# Mutations at the interface between a nanobody and 14 kDa phosphohistidine phosphatase

The nanobody covered a mixed surface on metazoan 14 kDa phosphohistidine phosphatase: an acidic helix, a largely nonpolar loop, and a patch where a lysine lay near tyrosine side chains. All structures and outcomes here were computed, and no affinity was measured.

Target sequence: MAAAEGLSRIPDVDIDPDGVFKYVLIRVRPAEGAGPGKDIVRGYSWAEYHADIYDKIAAEIEKQGYNCECLGGGRISHKSKEKKIHVYGYSVGFGRAKHSVSTEKLKSSYPDYKVTWADEGY

Starting nanobody sequence: EVQLVESGGGLVQTGDSLRLSCAASGSIANAVWVAWFRQAPGKQRELVARVFRRGEINYADFAKVRFTISRDTAKQTVYLQMSSLRPEDTAVYYCAVVKKDEMYWGQGTQVTVSS

Residues were numbered sequentially along each chain, without an antibody scheme. Each step added a mutation to the running best, initially the starting nanobody, and was compared with it.

## Step 1: Asparagine in place of Arg54

Asparagine in place of the binder's Arg54, in CDR2, was predicted to weaken binding greatly. The arginine had rested against Tyr54 and Ala58 of the target helix, hydrogen-bonded to the backbone of Asp55 and formed a salt bridge with Glu62. The variant could not be placed reliably on the target. Being short and neutral, asparagine probably could not reproduce these interactions.

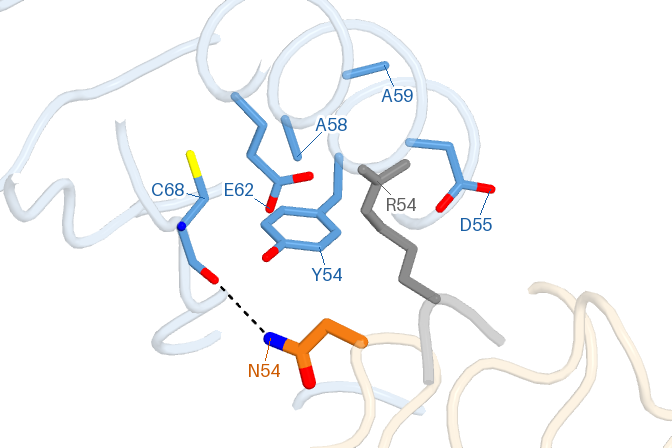
Asparagine (orange) in place of binder Arg54 (gray), with target residues in blue, including Tyr54, Asp55, Ala58 and Glu62. Only one of the repeated predictions is pictured each time, with dashes for its possible hydrogen bonds; the text counts only contacts that most of the models share.

## Step 2: Tyrosine in place of Arg54

Tyrosine in place of Arg54 also weakened predicted binding sharply. No dependable model of the complex emerged. Tyrosine offers bulk and a hydroxyl group but no positive charge to pair with target Glu62, which suggested that size alone was insufficient.

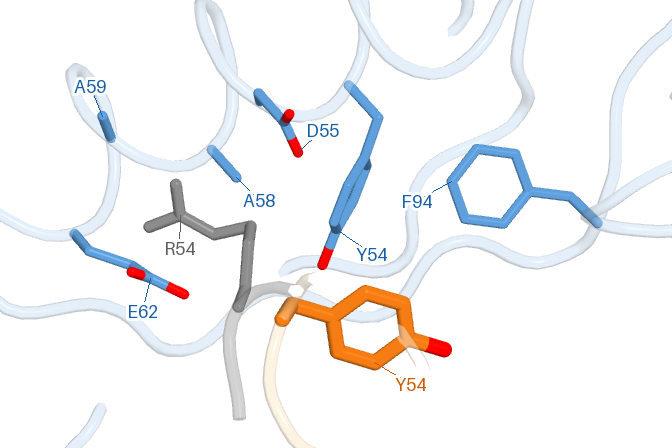
Tyrosine in place of binder Arg54, shown with target Tyr54, Asp55, Glu62 and Phe94.

## Step 3: Leucine in place of Asp101

In CDR3, leucine in place of Asp101 was predicted to weaken binding severely. The aspartate had formed a salt bridge with target Lys22 and lain against target Tyr49. Leucine's contacts could not be assigned with confidence, but a nonpolar side chain would presumably leave the lysine without a partner.

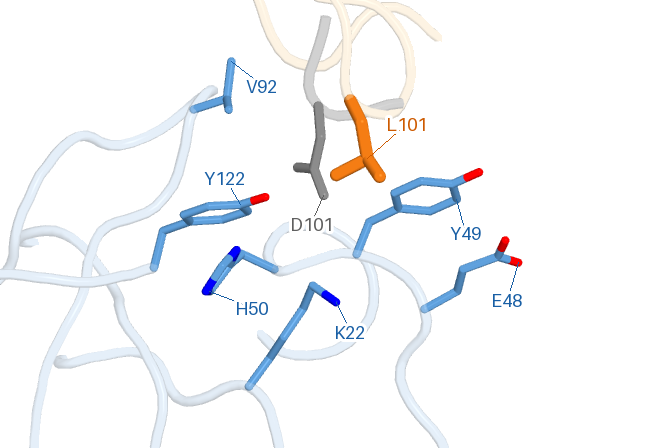
Leucine in place of binder Asp101, near target Lys22, Tyr49 and Tyr122.

## Step 4: Phenylalanine in place of Arg54

Predicted binding was far weaker with phenylalanine in place of Arg54. The arrangement of the complex was uncertain. A phenyl ring can cover nonpolar surface, but it can supply neither the hydrogen bond to target Asp55 nor the salt bridge to Glu62, a likely reason for the loss.

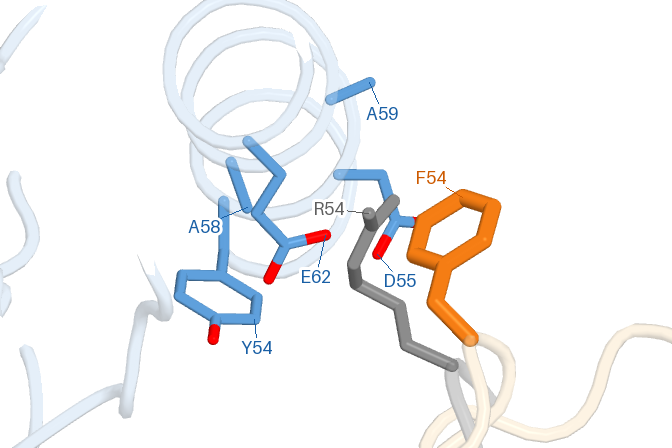
Phenylalanine in place of binder Arg54, beside target Tyr54, Asp55, Ala58 and Glu62.

## Step 5: Asparagine in place of Asp101

Asparagine in place of Asp101 was predicted to weaken binding, though less drastically than leucine. The amide stayed against target Tyr49 and made a hydrogen bond to Tyr122, while the salt bridge with Lys22 disappeared. Because asparagine and aspartate are nearly the same shape, the comparison pointed to the negative charge as valuable.

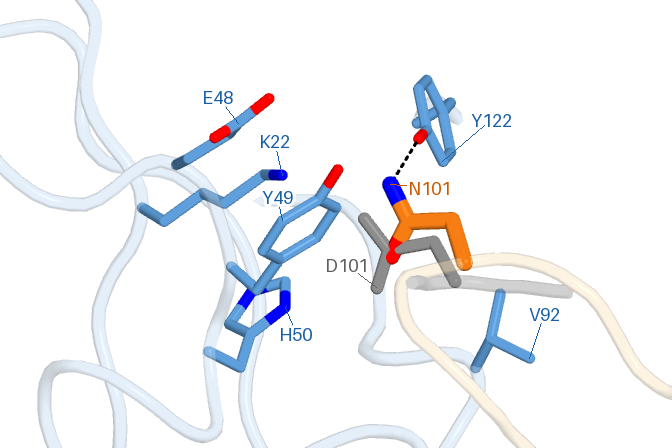
Asparagine in place of binder Asp101, with target Lys22, Tyr49 and Tyr122.

## Step 6: Glycine in place of Asp101

Glycine in place of Asp101 weakened computed binding by a wide margin. No reliable placement was found. Removing the side chain would forfeit both the charge facing target Lys22 and the surface meeting Tyr49, and might also loosen CDR3. The starting nanobody remained the running best.

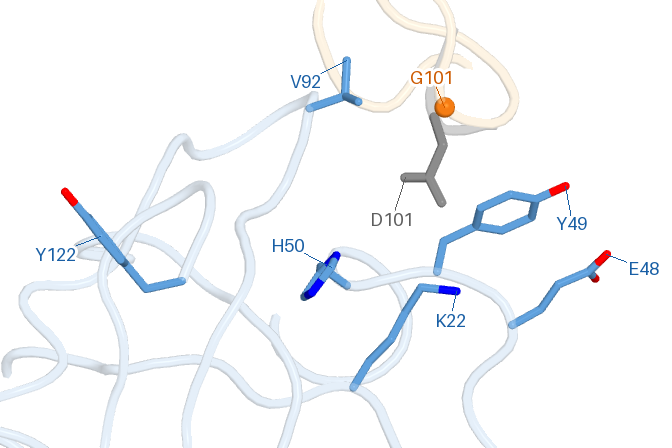
Glycine in place of binder Asp101, among target Lys22, Tyr49, His50 and Tyr122.

## Step 7: Threonine in place of Glu102

Threonine in place of Glu102, in CDR3, was predicted to strengthen binding. Both side chains only grazed target Val92, so the contacts did not explain the gain. Shedding a negative charge may have suited a site rich in acidic residues, although this was speculative. Thr102 was carried forward in the new running best.

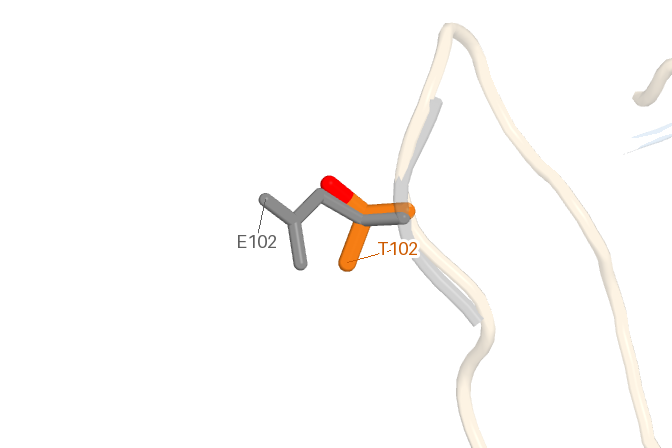
Threonine in place of binder Glu102, with no target residue near enough to be drawn.

## Step 8: Leucine in place of Arg54

With Thr102 present, leucine in place of Arg54 was predicted to weaken binding greatly. The model gave no trustworthy arrangement. Leucine might mimic the hydrocarbon stem that arginine laid against target Tyr54 and Ala58, but it lacks the charged tip, which again appeared to matter.

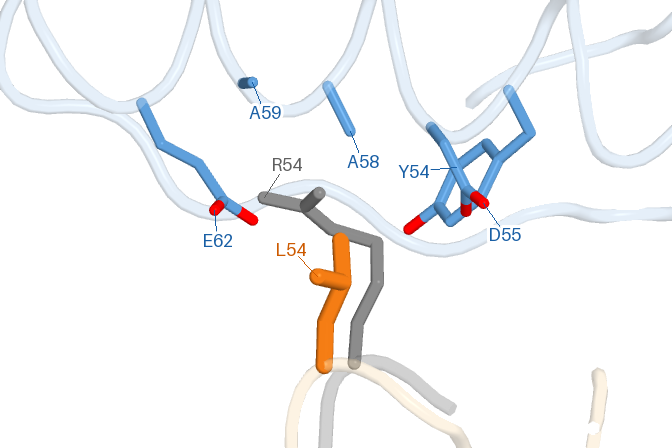
Leucine in place of binder Arg54, alongside target Tyr54, Asp55, Ala58 and Glu62.

## Step 9: Asparagine in place of Arg54, with Thr102

Asparagine in place of Arg54, now made in the Thr102 design, again left predicted binding much weaker. Its position on the target remained unresolved. The gain in CDR3 evidently did not compensate for losing arginine's hold on the target helix.

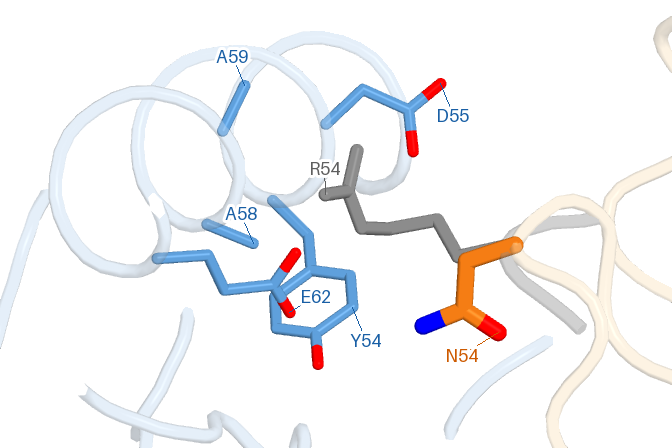
Asparagine in place of binder Arg54, overlaid on the earlier design's pose, with target Tyr54, Asp55, Ala58 and Glu62.

## Step 10: Lysine in place of Phe52

Lysine in place of Phe52, in CDR2, was predicted to weaken binding severely. The binder's ring had lain against Phe94 in the target loop, whereas the lysine variant had no well-defined binding mode. Although positive residues suited the acidic helix, this position faced an aromatic group, where a flexible, charged side chain was probably a poor match.

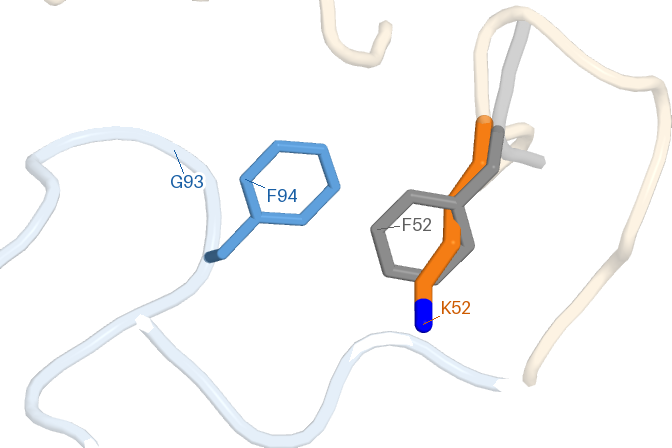
Lysine in place of binder Phe52, next to target Gly93 and Phe94.

## Step 11: Alanine in place of Arg54

Alanine in place of Arg54 brought a large weakening of predicted binding. The complex could not be modelled with confidence. A methyl group is unlikely to clash, so the result suggested that losing arginine's interactions with the target helix was damaging in itself.

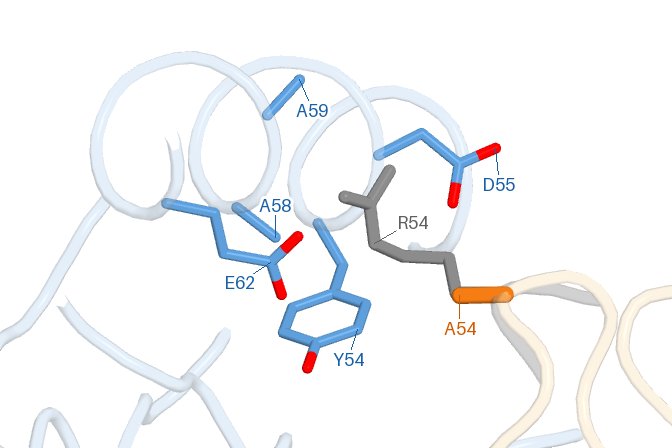
Alanine in place of binder Arg54, superimposed on the earlier design's pose, with target Tyr54, Asp55, Ala58 and Glu62.

## Step 12: Tyrosine in place of Val32

In CDR1, tyrosine in place of Val32 was predicted to weaken binding sharply. The compact valine had fitted against target Gly93 and Phe94. No credible contacts were obtained for tyrosine, whose much larger ring may have prevented the close approach to this loop.

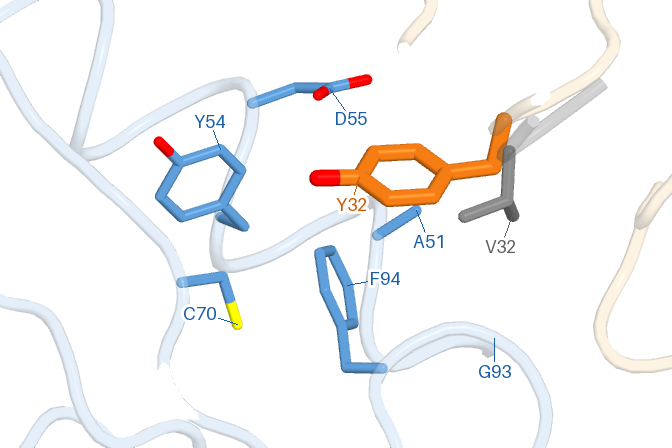
Tyrosine in place of binder Val32, with target Ala51, Tyr54, Gly93 and Phe94.

## Step 13: Leucine in place of Asp101, with Thr102

Repeated in the Thr102 design, leucine in place of Asp101 still weakened modelled binding greatly. The nanobody again lacked a reliable placement. Changing the neighbouring residue had apparently not reduced the value of a carboxylate opposite target Lys22.

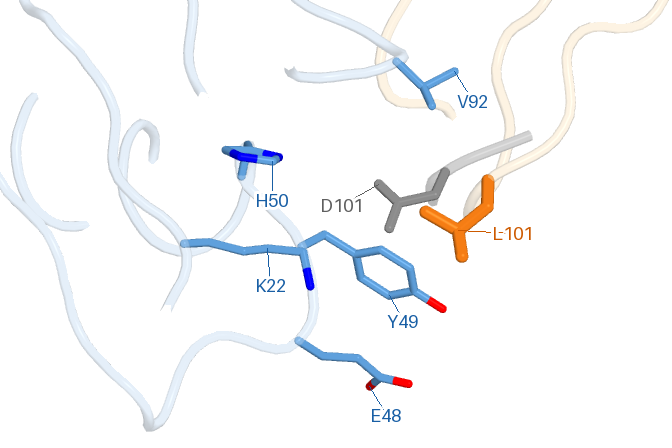
Leucine in place of binder Asp101, near target Lys22, Tyr49 and Val92.

## Step 14: Serine in place of Arg54

Serine in place of Arg54 was predicted to weaken binding by a large margin. The resulting geometry was too uncertain to interpret. Serine can form hydrogen bonds, but it is uncharged and was probably too short to reach along the target helix from Tyr54 to Glu62.

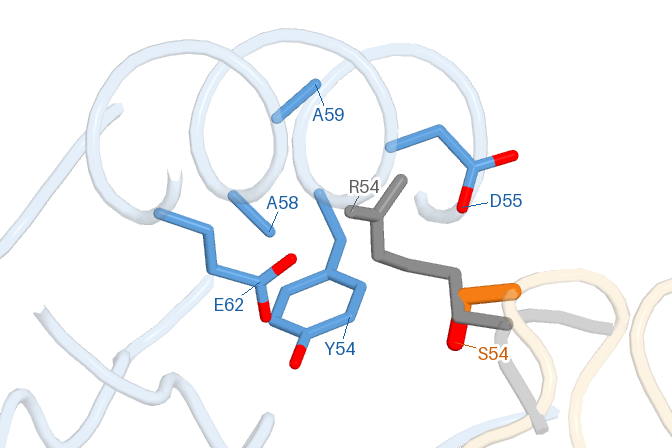
Serine in place of binder Arg54, shown with target Tyr54, Asp55, Ala58 and Glu62.

## Step 15: Tyrosine in place of Trp33

Computed binding became far weaker with tyrosine in place of Trp33, in CDR1. Tryptophan had both covered target Gly93 and hydrogen-bonded to its backbone, which glycine leaves unusually accessible. The variant yielded no dependable complex. Tyrosine is also an aromatic hydrogen-bond donor, but its smaller ring and differently placed donor may not have filled both roles at once.

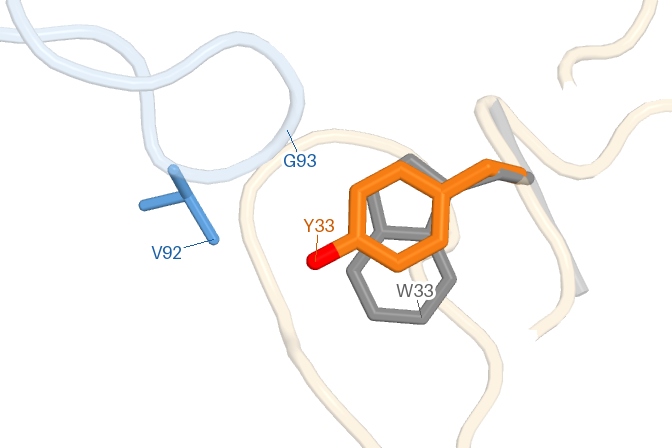
Tyrosine in place of binder Trp33, beside target Val92 and Gly93.

## Step 16: Glycine in place of Lys100

Glycine in place of Lys100, in CDR3, was predicted to strengthen binding. Lysine had leaned on target Tyr49, which glycine scarcely reached, and elsewhere binder Val32 gained a contact with target Ala51. Losing a contact did not itself explain the gain, though a smaller, more flexible residue may have let the nanobody settle differently. Gly100 joined Thr102 in the running best.

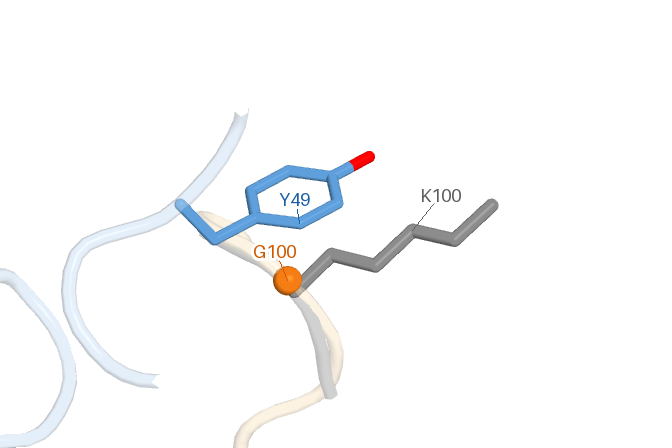
Glycine in place of binder Lys100, with target Tyr49.

## Step 17: Tryptophan in place of Phe52

Tryptophan in place of Phe52 weakened predicted binding. The new ring still met target Phe94, but binder Val32 lost its contact with target Ala51. Binder Glu56 also no longer lay near the like charge of target Glu69, a relief that was apparently insufficient. The larger ring may have shifted the interface, while its aromatic character could explain why it cost less than lysine.

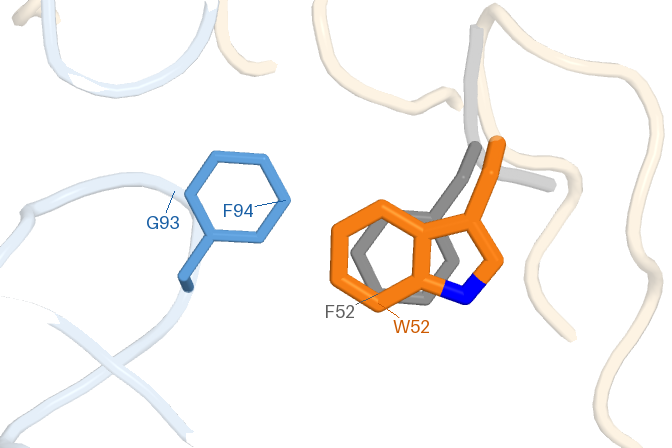
Tryptophan in place of binder Phe52, next to target Gly93 and Phe94.

## Step 18: Lysine in place of Arg53

Lysine in place of Arg53, in CDR2, left predicted binding essentially unchanged. Lysine preserved the salt bridge with target Asp55, although binder Val32 lost touch with target Ala51. Either positive side chain seemed adequate here, and the running best kept arginine.

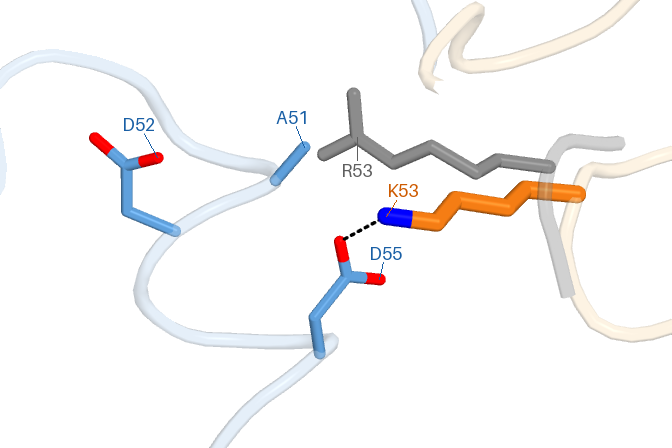
Lysine in place of binder Arg53, near target Ala51, Asp52 and Asp55.

## Step 19: Asparagine in place of Val98

Asparagine in place of Val98, in CDR3, was predicted to weaken binding greatly. Valine had sat snugly against target Val92 and Gly93, which asparagine only brushed. Binder Val32 also lost contact with target Gly93, as did binder Met103 with target Val92, while binder Arg54 gained packing against target Asp55. A polar amide facing this nonpolar loop appeared to loosen the surrounding interface.

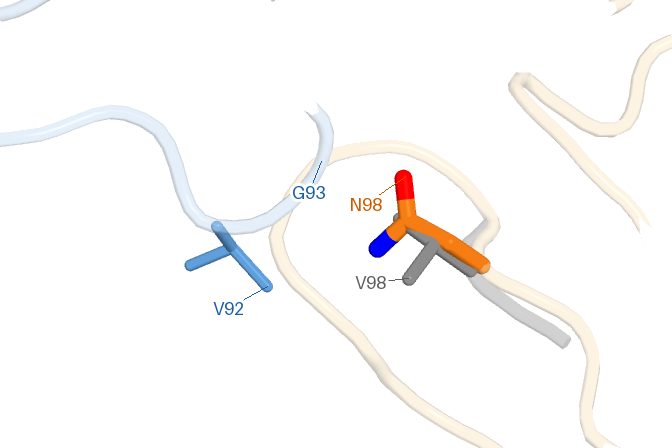
Asparagine in place of binder Val98, beside target Val92 and Gly93.

## The final design

The best design overall carried threonine in place of Glu102 and glycine in place of Lys100. Together these mutations were predicted to strengthen binding greatly relative to the start, and the interface was modelled with confidence.

Final nanobody sequence: EVQLVESGGGLVQTGDSLRLSCAASGSIANAVWVAWFRQAPGKQRELVARVFRRGEINYADFAKVRFTISRDTAKQTVYLQMSSLRPEDTAVYYCAVVKGDTMYWGQGTQVTVSS

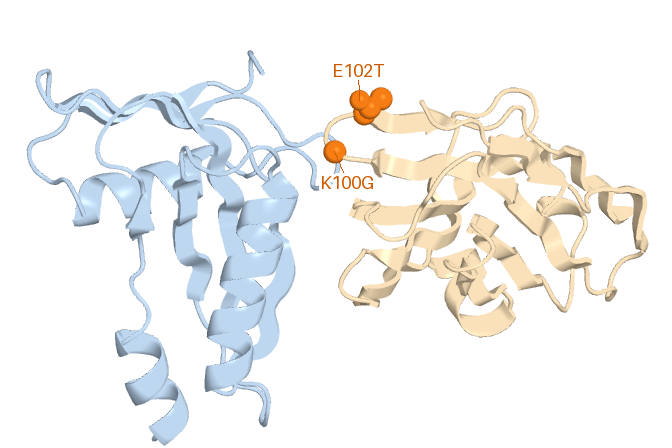
The whole final complex, with the target in pale blue, the binder in pale orange and the mutated positions, Gly100 and Thr102, as orange spheres.

## What the predictions favored on this target

Along the acidic helix, the predictions favored long, positive side chains. Binder Arg54 combined packing, a backbone hydrogen bond and a salt bridge to target Glu62. Every replacement tried, whether small, polar, aliphatic or aromatic, was strongly disfavored, although none was positively charged. Binder position 53 accepted either arginine or lysine opposite target Asp55.

Against the target loop of Val92, Gly93 and Phe94, they favored hydrophobic residues of closely matched size: the binder's Val32, Trp33, Phe52 and Val98, with the untested Met103 alongside. Changes to avoid were larger aromatic residues at 32 or 52, lysine at 52, tyrosine at 33 and a polar amide at 98.

Opposite target Lys22, they favored the negative charge of binder Asp101, which in the final model also lay against target Tyr49 and hydrogen-bonded to Tyr122. A neutral amide was disfavored there, and leucine or glycine more so. The flanking binder positions 100 and 102 formed no salt bridges with the target, and there the predictions preferred small, neutral glycine and threonine, respectively, to the original long, charged side chains.